The target is a DUF7683 domain-containing protein from Pseudomonas.

Target sequence: MTYEVYGIPANSDLAVFETDLPSTVNTETLASIMGWESEEDAFLDYRLTPEQISDIEHLATIELPKELALYLSCHA

Starting antibody Fv, with the heavy and light chains each numbered sequentially: VH: QVQLVQSGAEVKKPGASVKVSCKAFGYTFTDSTIHWVRQAPGQGLEWVGWINPRSGVAKYAQKFQGRVTMTRDTSISTAYMELSRLRSDDTAVYYCARSIFRFSPIGLDVWGQGTMVTVSS VL: DIQMTQSPSSVSASVGDRVTIACRASQDIYENLNWYQQRPGKAPQLLIYAADNLQSGVPSRFSGSGSGTDFTLTINSLQPEDFATYYCQQSFGATSTFGGGTKLEIK

This is the structural model for those sequences.
Amino acid sequence: MTYEVYGIPANSDLAVFETDLPSTVNTETLASIMGWESEEDAFLDYRLTPEQISDIEHLATIELPKELALYLSCHA
Amino acid sequence: QVQLVQSGAEVKKPGASVKVSCKAFGYTFTDSTIHWVRQAPGQGLEWVGWINPRSGVAKYAQKFQGRVTMTRDTSISTAYMELSRLRSDDTAVYYCARSIFRFSPIGLDVWGQGTMVTVSS
Amino acid sequence: DIQMTQSPSSVSASVGDRVTIACRASQDIYENLNWYQQRPGKAPQLLIYAADNLQSGVPSRFSGSGSGTDFTLTINSLQPEDFATYYCQQSFGATSTFGGGTKLEIK
């Protein structure tokens, strides 16, 4: 399971930012951040809250463009 | 051009099962989540669950857990919802709908025409 | 489950009126709130996603606002085709809930 973050500007349906997260960001670490109750929850995309963005930035040692609507996605 | 086309109306007796199909056209079926939503006559919308068509993984509203199964066949771009142990209060129009962004639950931008399921003795 | 309370349950209005419809969540859902229009005998249609983003093809007289627990759909200058039922939907987390609906009727 690999994860990415993508960003969509207001009033748009097109991502203008995408980044793959490192393997240290995985289902186990994300479950706490996202409040997932079961493994199925990983198979949906999620709009990230400000706190979740901050947690992912620290975990992945990256900076995310906060002017965009940011989504966490699981992909194979 | 993008559309979801559902199977025809069903009449069932209490205790039976029903399987509704939802075929996708005009987009890549495995790129968007499919949600199922029902509406009893004269009532509001009720979320049943979603399926990720790429993985086949599904999640259901607590009310339907244990009675609903969502599946798909990617070779024919078709999602299915099966509801078992039917009761008269399962009488509703059942809709499939896709998510606006990939697998996001944010906004359901394309809806099927609905499938009427009637449960009566 | 996150409860969604929608008000009013019905409203009578005239063509040209400004109408507001409210939706309240039982917990903070941030901006994860969508609005749908359903005309009689038809499937719902997406109007607004993520609280205030207008869906492509939806007239600009529709707007959404709010965050957290309190959300509003506004229709400026009501048109004959706007007489329908309106639903909010929360999409926070892995499950979803619809509000009870608001029927908008011609006065």

All structures and binding outcomes here are computed predictions, and none has been checked by experiment.

The first design, heavy W50I/N52F with light Y49N/A94R, may well bind the target far less tightly than the starting Fv. At the start, heavy Trp50 rests against target Phe43 and Leu44, and heavy Asn52 hydrogen-bonds to the backbone of that phenylalanine. Light Ala94 sits against target Asp41 and Tyr46, while light Tyr49 only grazes the target. The variant cannot be placed reliably, so its contacts are unknown and no single substitution can be blamed.

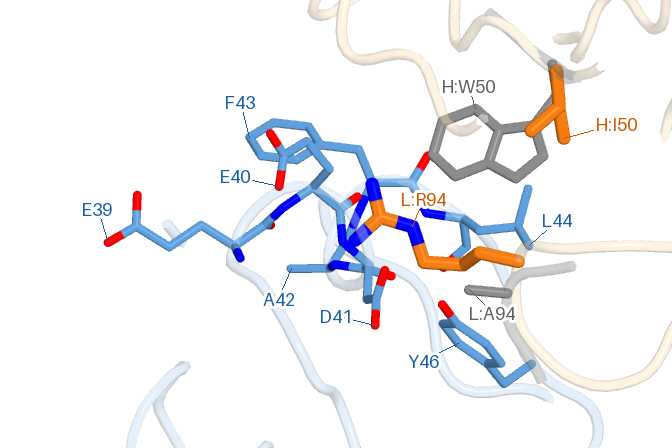
Light A94R and heavy W50I are overlaid on the earlier pose near target Asp41, Phe43, Leu44 and Tyr46, with old side chains gray, new ones orange and target residues blue. Only one of the repeated predictions is pictured each time, with dashes for its possible hydrogen bonds; only those that persist from model to model count as bonds in the text.

Heavy T33M/F101D/S104R with light A94I yields a binder predicted to grip the target far less firmly, again without a dependable pose. Heavy Thr33 and Ser104 start with only glancing contacts, but heavy Phe101 in CDR-H3 lies against target Ile8, Asp13 and Tyr71. An aspartate there could give up nonpolar contact and repel target Asp13, although the accompanying substitutions leave that uncertain.

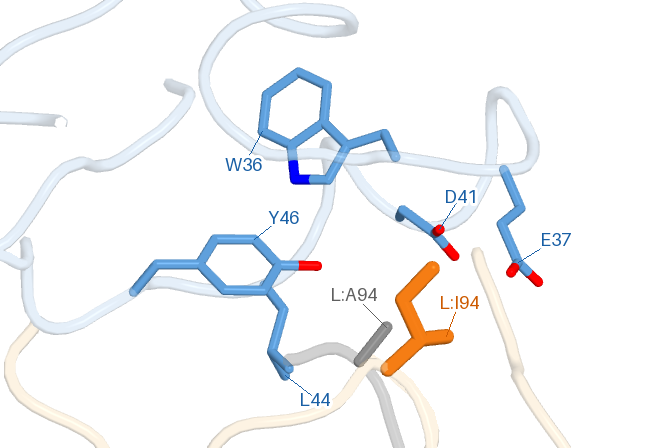
Light A94I is overlaid on the earlier pose near target Asp41, Leu44 and Tyr46.

With light A94I alone, the modelled complex seems much more loosely bound. The isoleucine in CDR-L3 meets target Asp41 and Tyr46, just as alanine does. Elsewhere, however, heavy Trp50 loses target Phe43 and heavy Pro105 loses target Leu44. The branched side chain may wedge this patch away from the heavy chain, so a substitution can keep its own partners and still cost its neighbours theirs.

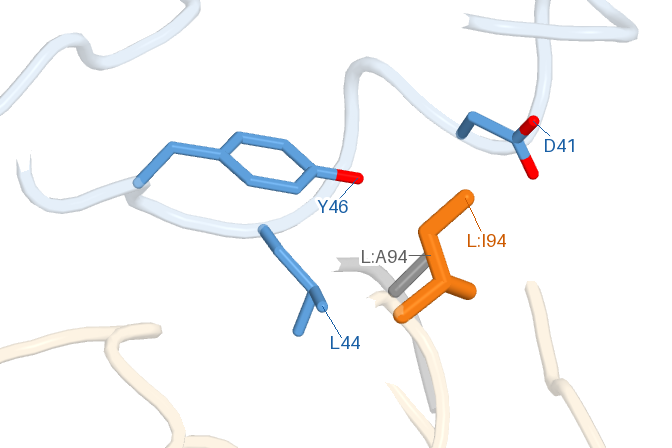
Light A94I is shown with target Asp41, Leu44 and Tyr46.

The expectation for light G93H is that it leaves binding about unchanged. Glycine at this CDR-L3 position skims target Leu44 and Tyr46, and histidine skims only the tyrosine. The added ring finds no substantial partner, and the starting Fv remains the running best.

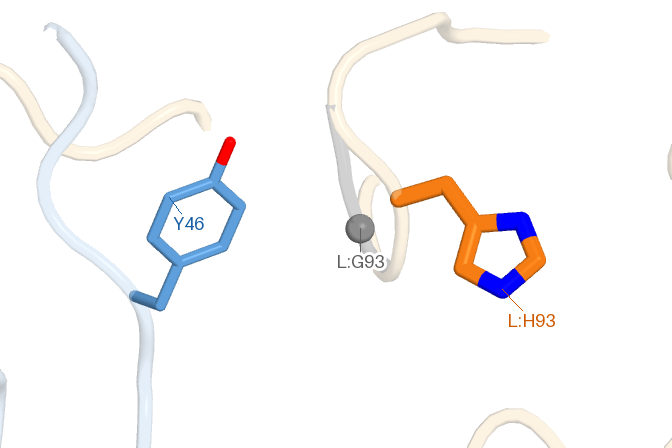
Light G93H is shown beside target Tyr46.

Light Y30N, within CDR-L1, is predicted to disfavor binding. Tyrosine spans target Thr49 and Pro50, whereas asparagine reaches only the threonine. Aromatic faces often stack well against proline rings, and a short polar amide is probably a poor replacement for that surface.

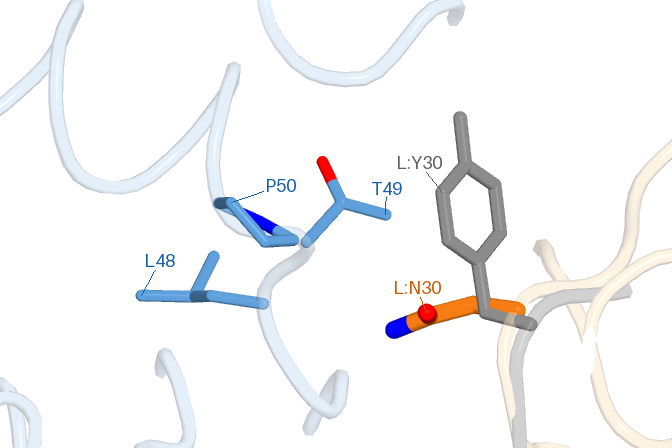
Light Y30N is shown with target Leu48, Thr49 and Pro50.

Modelling says heavy P105L leaves the interface about as strong as before. Both proline and leucine at this CDR-H3 position contact target Leu44. Heavy Ile106 picks up target Arg47, while heavy Lys59 stops packing against target Asp41. These small changes may offset each other, and the substitution is not kept.

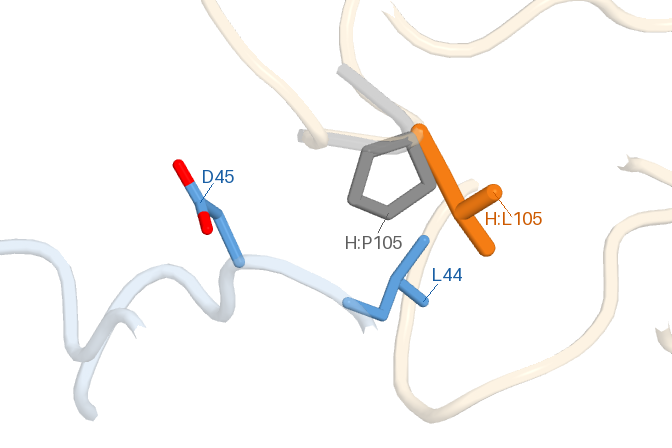
Heavy P105L is shown with target Leu44 and Asp45.

The design combining heavy F101L/F103L with light E31D/A94P may well bind about as tightly as the running best. Heavy Leu101 keeps target Asp13 but gives up Ile8 and Tyr71. Heavy Leu103 loses target Leu44 yet retains the backbone-to-backbone hydrogen bond with target Asp45. Light Asp31 preserves the salt bridge to target Arg47, and light Pro94 occupies the same spot as alanine. The surviving polar links may explain why losing both rings is tolerated, but nothing is carried forward.

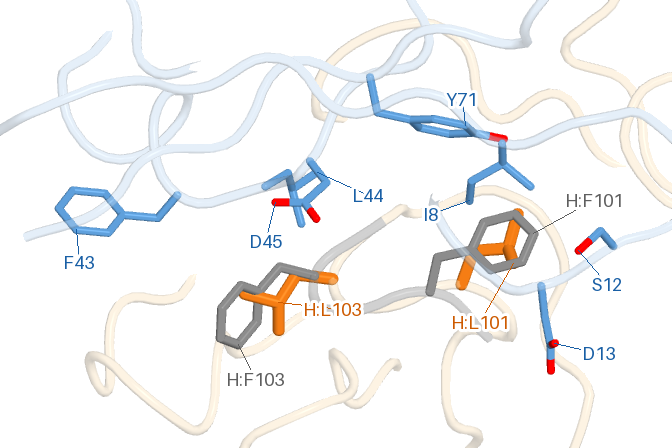
Heavy F101L/F103L is shown with target Ile8, Asp13, Leu44, Asp45 and Tyr71.

Heavy S55F yields a binder that is expected to grip the target more firmly. Serine at this CDR-H2 position touches target Phe43. Phenylalanine keeps that contact and extends to Ala76, at the end of the target chain. The ring plausibly covers nonpolar surface that serine is too small to reach. This design becomes the running best.

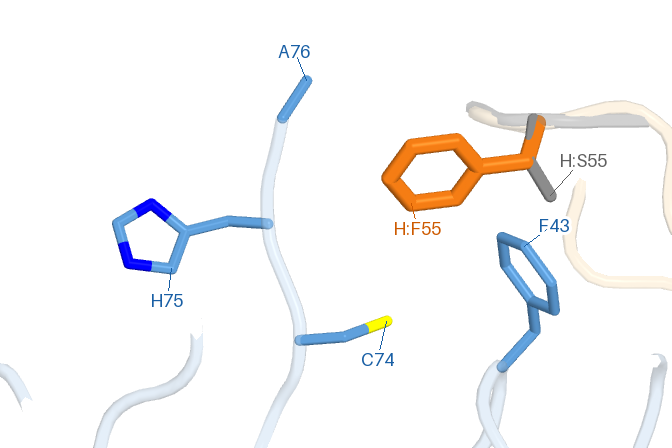
Heavy S55F is shown with target Phe43, Cys74, His75 and Ala76.

With light N53D, the computed complex seems about as tightly bound. Asparagine in CDR-L2 hydrogen-bonds to the backbone of target Asn11, and aspartate does likewise while adding some packing against the same residue. Neither the charge nor the extra contact brings an evident benefit, so asparagine stays.

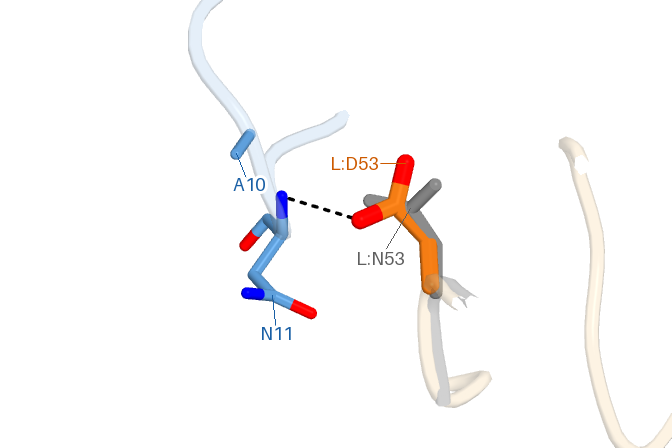
Light N53D is shown with target Ala10 and Asn11.

The prediction for heavy P105I is that binding stays essentially unchanged. Isoleucine takes over proline's contact with target Leu44, though packing is lost between heavy Phe103 and that leucine, and between heavy Lys59 and target Glu40. Together with P105L, this suggests that several aliphatic side chains serve equally well in this arrangement of the loop. Proline is retained.

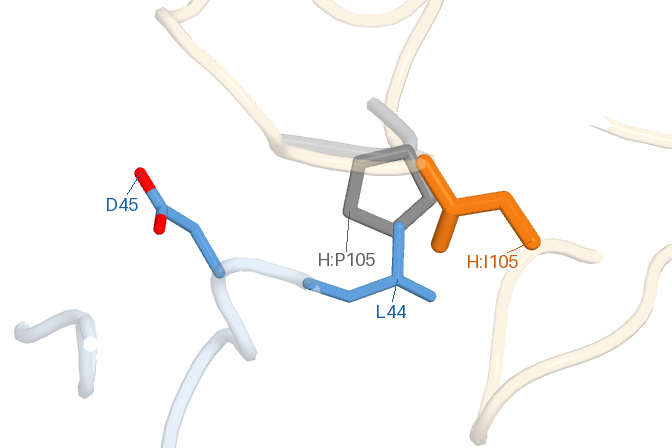
Heavy P105I is shown with target Leu44 and Asp45.

Heavy W50V/R102H with light Y30S/E31D strongly disfavors binding in the model. Heavy Val50 reaches target Leu44 but no longer Phe43. Heavy His102 stays against target Tyr6 but lacks arginine's salt bridges to target Glu4 and Glu18, as might be expected of a shorter, mostly uncharged side chain. Light Ser30 loses target Pro50 and only brushes Thr49, while light Asp31 still pairs with target Arg47. Several separate patches lose contacts at once, so the cost cannot be divided among them.

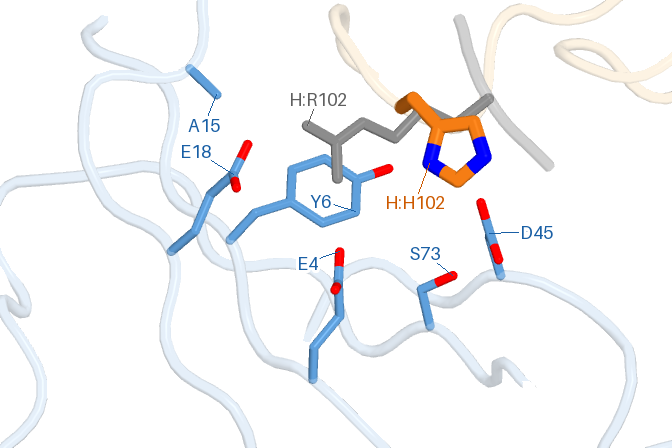
Heavy R102H is shown with target Glu4, Tyr6, Ala15 and Glu18.

Modelling says heavy I106R strengthens the interface. Isoleucine in CDR-H3 lies against target Arg47 and Tyr71, whereas arginine settles against target Asp45 and hydrogen-bonds to its backbone. Heavy Phe101 also moves to that aspartate, leaving target Ile8, Asp13 and Tyr71. Heavy Thr33 gains packing with target Leu44, and heavy Asn52 with target Phe43. The benefit probably combines the new hydrogen bond with a closer fit along this stretch of the target. I106R joins S55F in the running best.

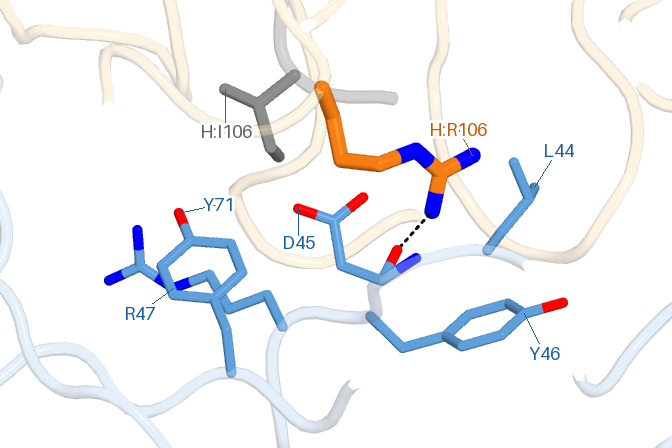
Heavy I106R is shown with target Leu44, Asp45, Arg47 and Tyr71.

The heavy W50V/R102N/S104K/P105W design may well bind far less tightly than the running best. Before the change, heavy Arg102 pairs with target Glu4 and Glu18 and makes both packing contacts and hydrogen bonds with target Tyr6 and Ala15. Heavy Pro105 now nestles among target Tyr6, Ile8 and Tyr71. Their replacements hardly touch the target, and heavy Val50 again misses target Phe43. Heavy Lys104 adds packing against target Ile8 and Asp13, but the pose shifts and the new contacts apparently fail to compensate. Both designs that replace heavy Arg102 also carry W50V, so the two effects remain entangled.

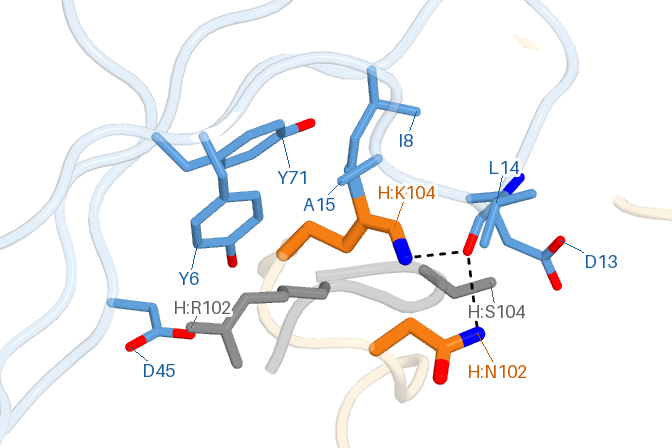
Heavy R102N/S104K is shown with target Tyr6, Ile8, Asp13 and Ala15.

Light N53Y yields a binder predicted to grip the target about as firmly as the running best. The hydrogen bond to the backbone of target Asn11 gives way to ring packing against target Ile8 and Ala10, and the backbone of light Ser56 gains a hydrogen bond to target Asp13. This looks like an even trade, and it is not adopted.

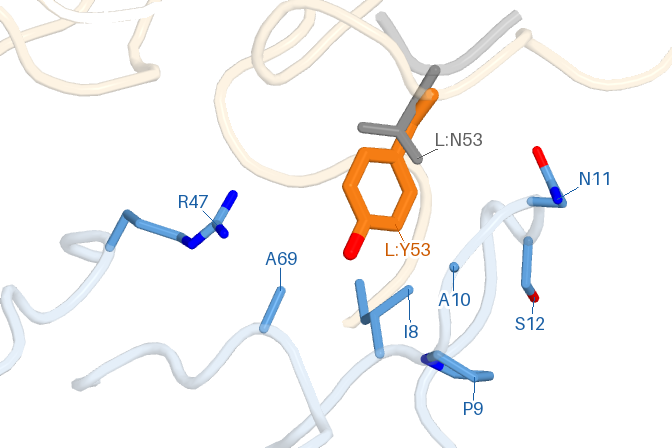
Light N53Y is shown with target Ile8, Ala10 and Asn11.

With heavy R106Y, the modelled complex seems more loosely bound. Tyrosine returns to target Arg47 and Tyr71, the partners of the original isoleucine, and drops the hydrogen bond to the target Asp45 backbone. The contacts that heavy Thr33, Asn52 and Phe101 gained with I106R disappear too. This reversal suggests that arginine's flexible reach and hydrogen-bond donors matter more than bulk, and arginine stays.

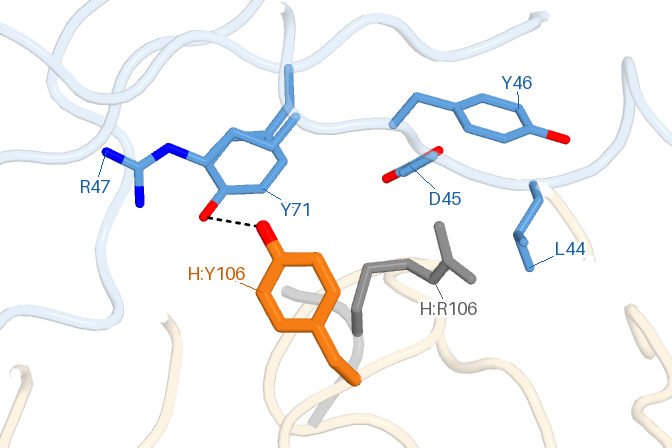
Heavy R106Y is shown with target Leu44, Asp45, Arg47 and Tyr71.

The expectation for heavy T33I/R54E with light S91A/A94P is stronger binding. Heavy Ile33 in CDR-H1 keeps threonine's contact with target Leu44 and offers it a more nonpolar surface. Heavy Arg54 has no stable partner, whereas glutamate meets target Ala76 and hydrogen-bonds to its backbone. Light position 91 makes no lasting contact before or after, and light Pro94 touches target Asp41 as alanine does. Heavy Lys59 exchanges a hydrogen bond to target Ser38 for a salt bridge to Glu40, and heavy Arg106 adds target Leu44. The contacts point toward the heavy substitutions, though neither is tested alone. All four are carried into the running best.

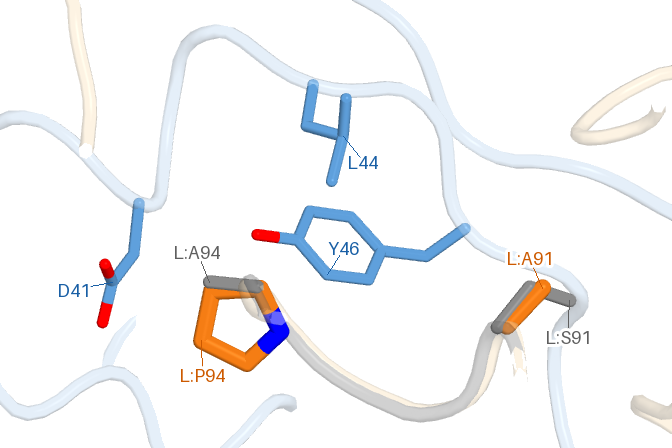
Light S91A/A94P is shown with target Asp41, Leu44 and Tyr46.

Light P94A, a reversion within CDR-L3, has a roughly neutral influence on predicted binding. Either residue touches target Asp41, and with alanine, heavy Lys59 regains its hydrogen bond to target Ser38. Proline therefore seems unnecessary for the preceding gain. The reversion offers no clear advantage either, so proline remains.

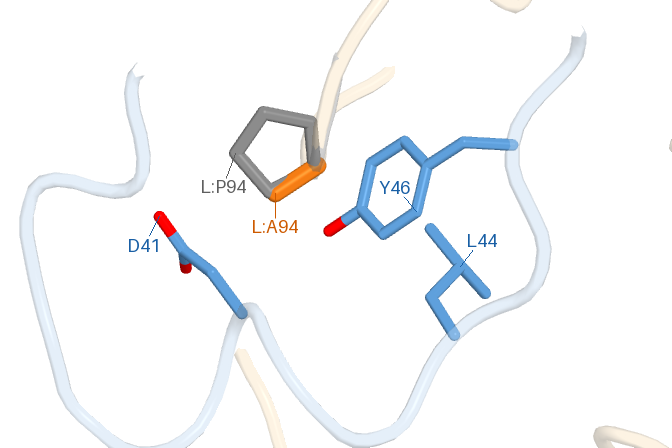
Light P94A is shown with target Asp41, Leu44 and Tyr46.

The best design overall carries heavy T33I/R54E/S55F/I106R and light S91A/A94P. Its interface is modelled with confidence, and it is predicted to bind far better than the starting Fv.

Final sequence: VH: QVQLVQSGAEVKKPGASVKVSCKAFGYTFTDSIIHWVRQAPGQGLEWVGWINPEFGVAKYAQKFQGRVTMTRDTSISTAYMELSRLRSDDTAVYYCARSIFRFSPRGLDVWGQGTMVTVSS VL: DIQMTQSPSSVSASVGDRVTIACRASQDIYENLNWYQQRPGKAPQLLIYAADNLQSGVPSRFSGSGSGTDFTLTINSLQPEDFATYYCQQAFGPTSTFGGGTKLEIK

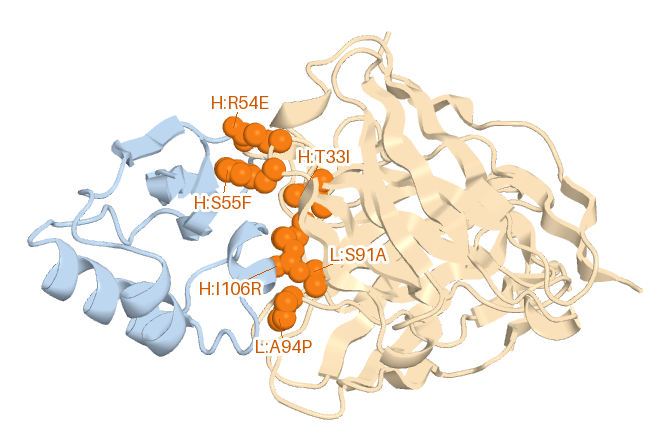
The whole final complex is shown with the target pale blue, the binder pale orange and the side chains that differ from the start as orange spheres.

The predictions favor a binder that covers target Phe43 and Leu44 with aromatic and aliphatic side chains. Heavy Trp50 spans both, supported by heavy Ile33 and Val57 and by a hydrogen bond from heavy Asn52 to the target backbone. Phenylalanine at heavy 55 extends this cover to target Met1, His75 and Ala76, and helps as a single substitution. Heavy Glu54 also reaches the end of the target chain, although it and Ile33 have support only as part of a group.

Around that patch, the models favor long basic side chains facing the target's acidic surface. Arginine at heavy 106 bonds to the target Asp45 backbone and outperforms both isoleucine and tyrosine. Heavy Arg102 pairs with target Glu4 and Glu18, and heavy Lys59 with target Glu40 and Asp41. The charges reverse at target Arg47, which pairs with either glutamate or aspartate at light 31. Tyrosine is preferred to asparagine at light 30, and a compact alanine or proline suits light 94.

The predictions argue against isoleucine at light 94 and against combinations that shrink heavy Trp50 or remove heavy Arg102, although those two residues are never replaced alone. The substitutions tried at light 53 and 93 make little difference. Heavy 105 accepts leucine or isoleucine while it faces target Leu44, but in the final design it sits among target Tyr6, Ile8 and Tyr71, where proline is the supported choice.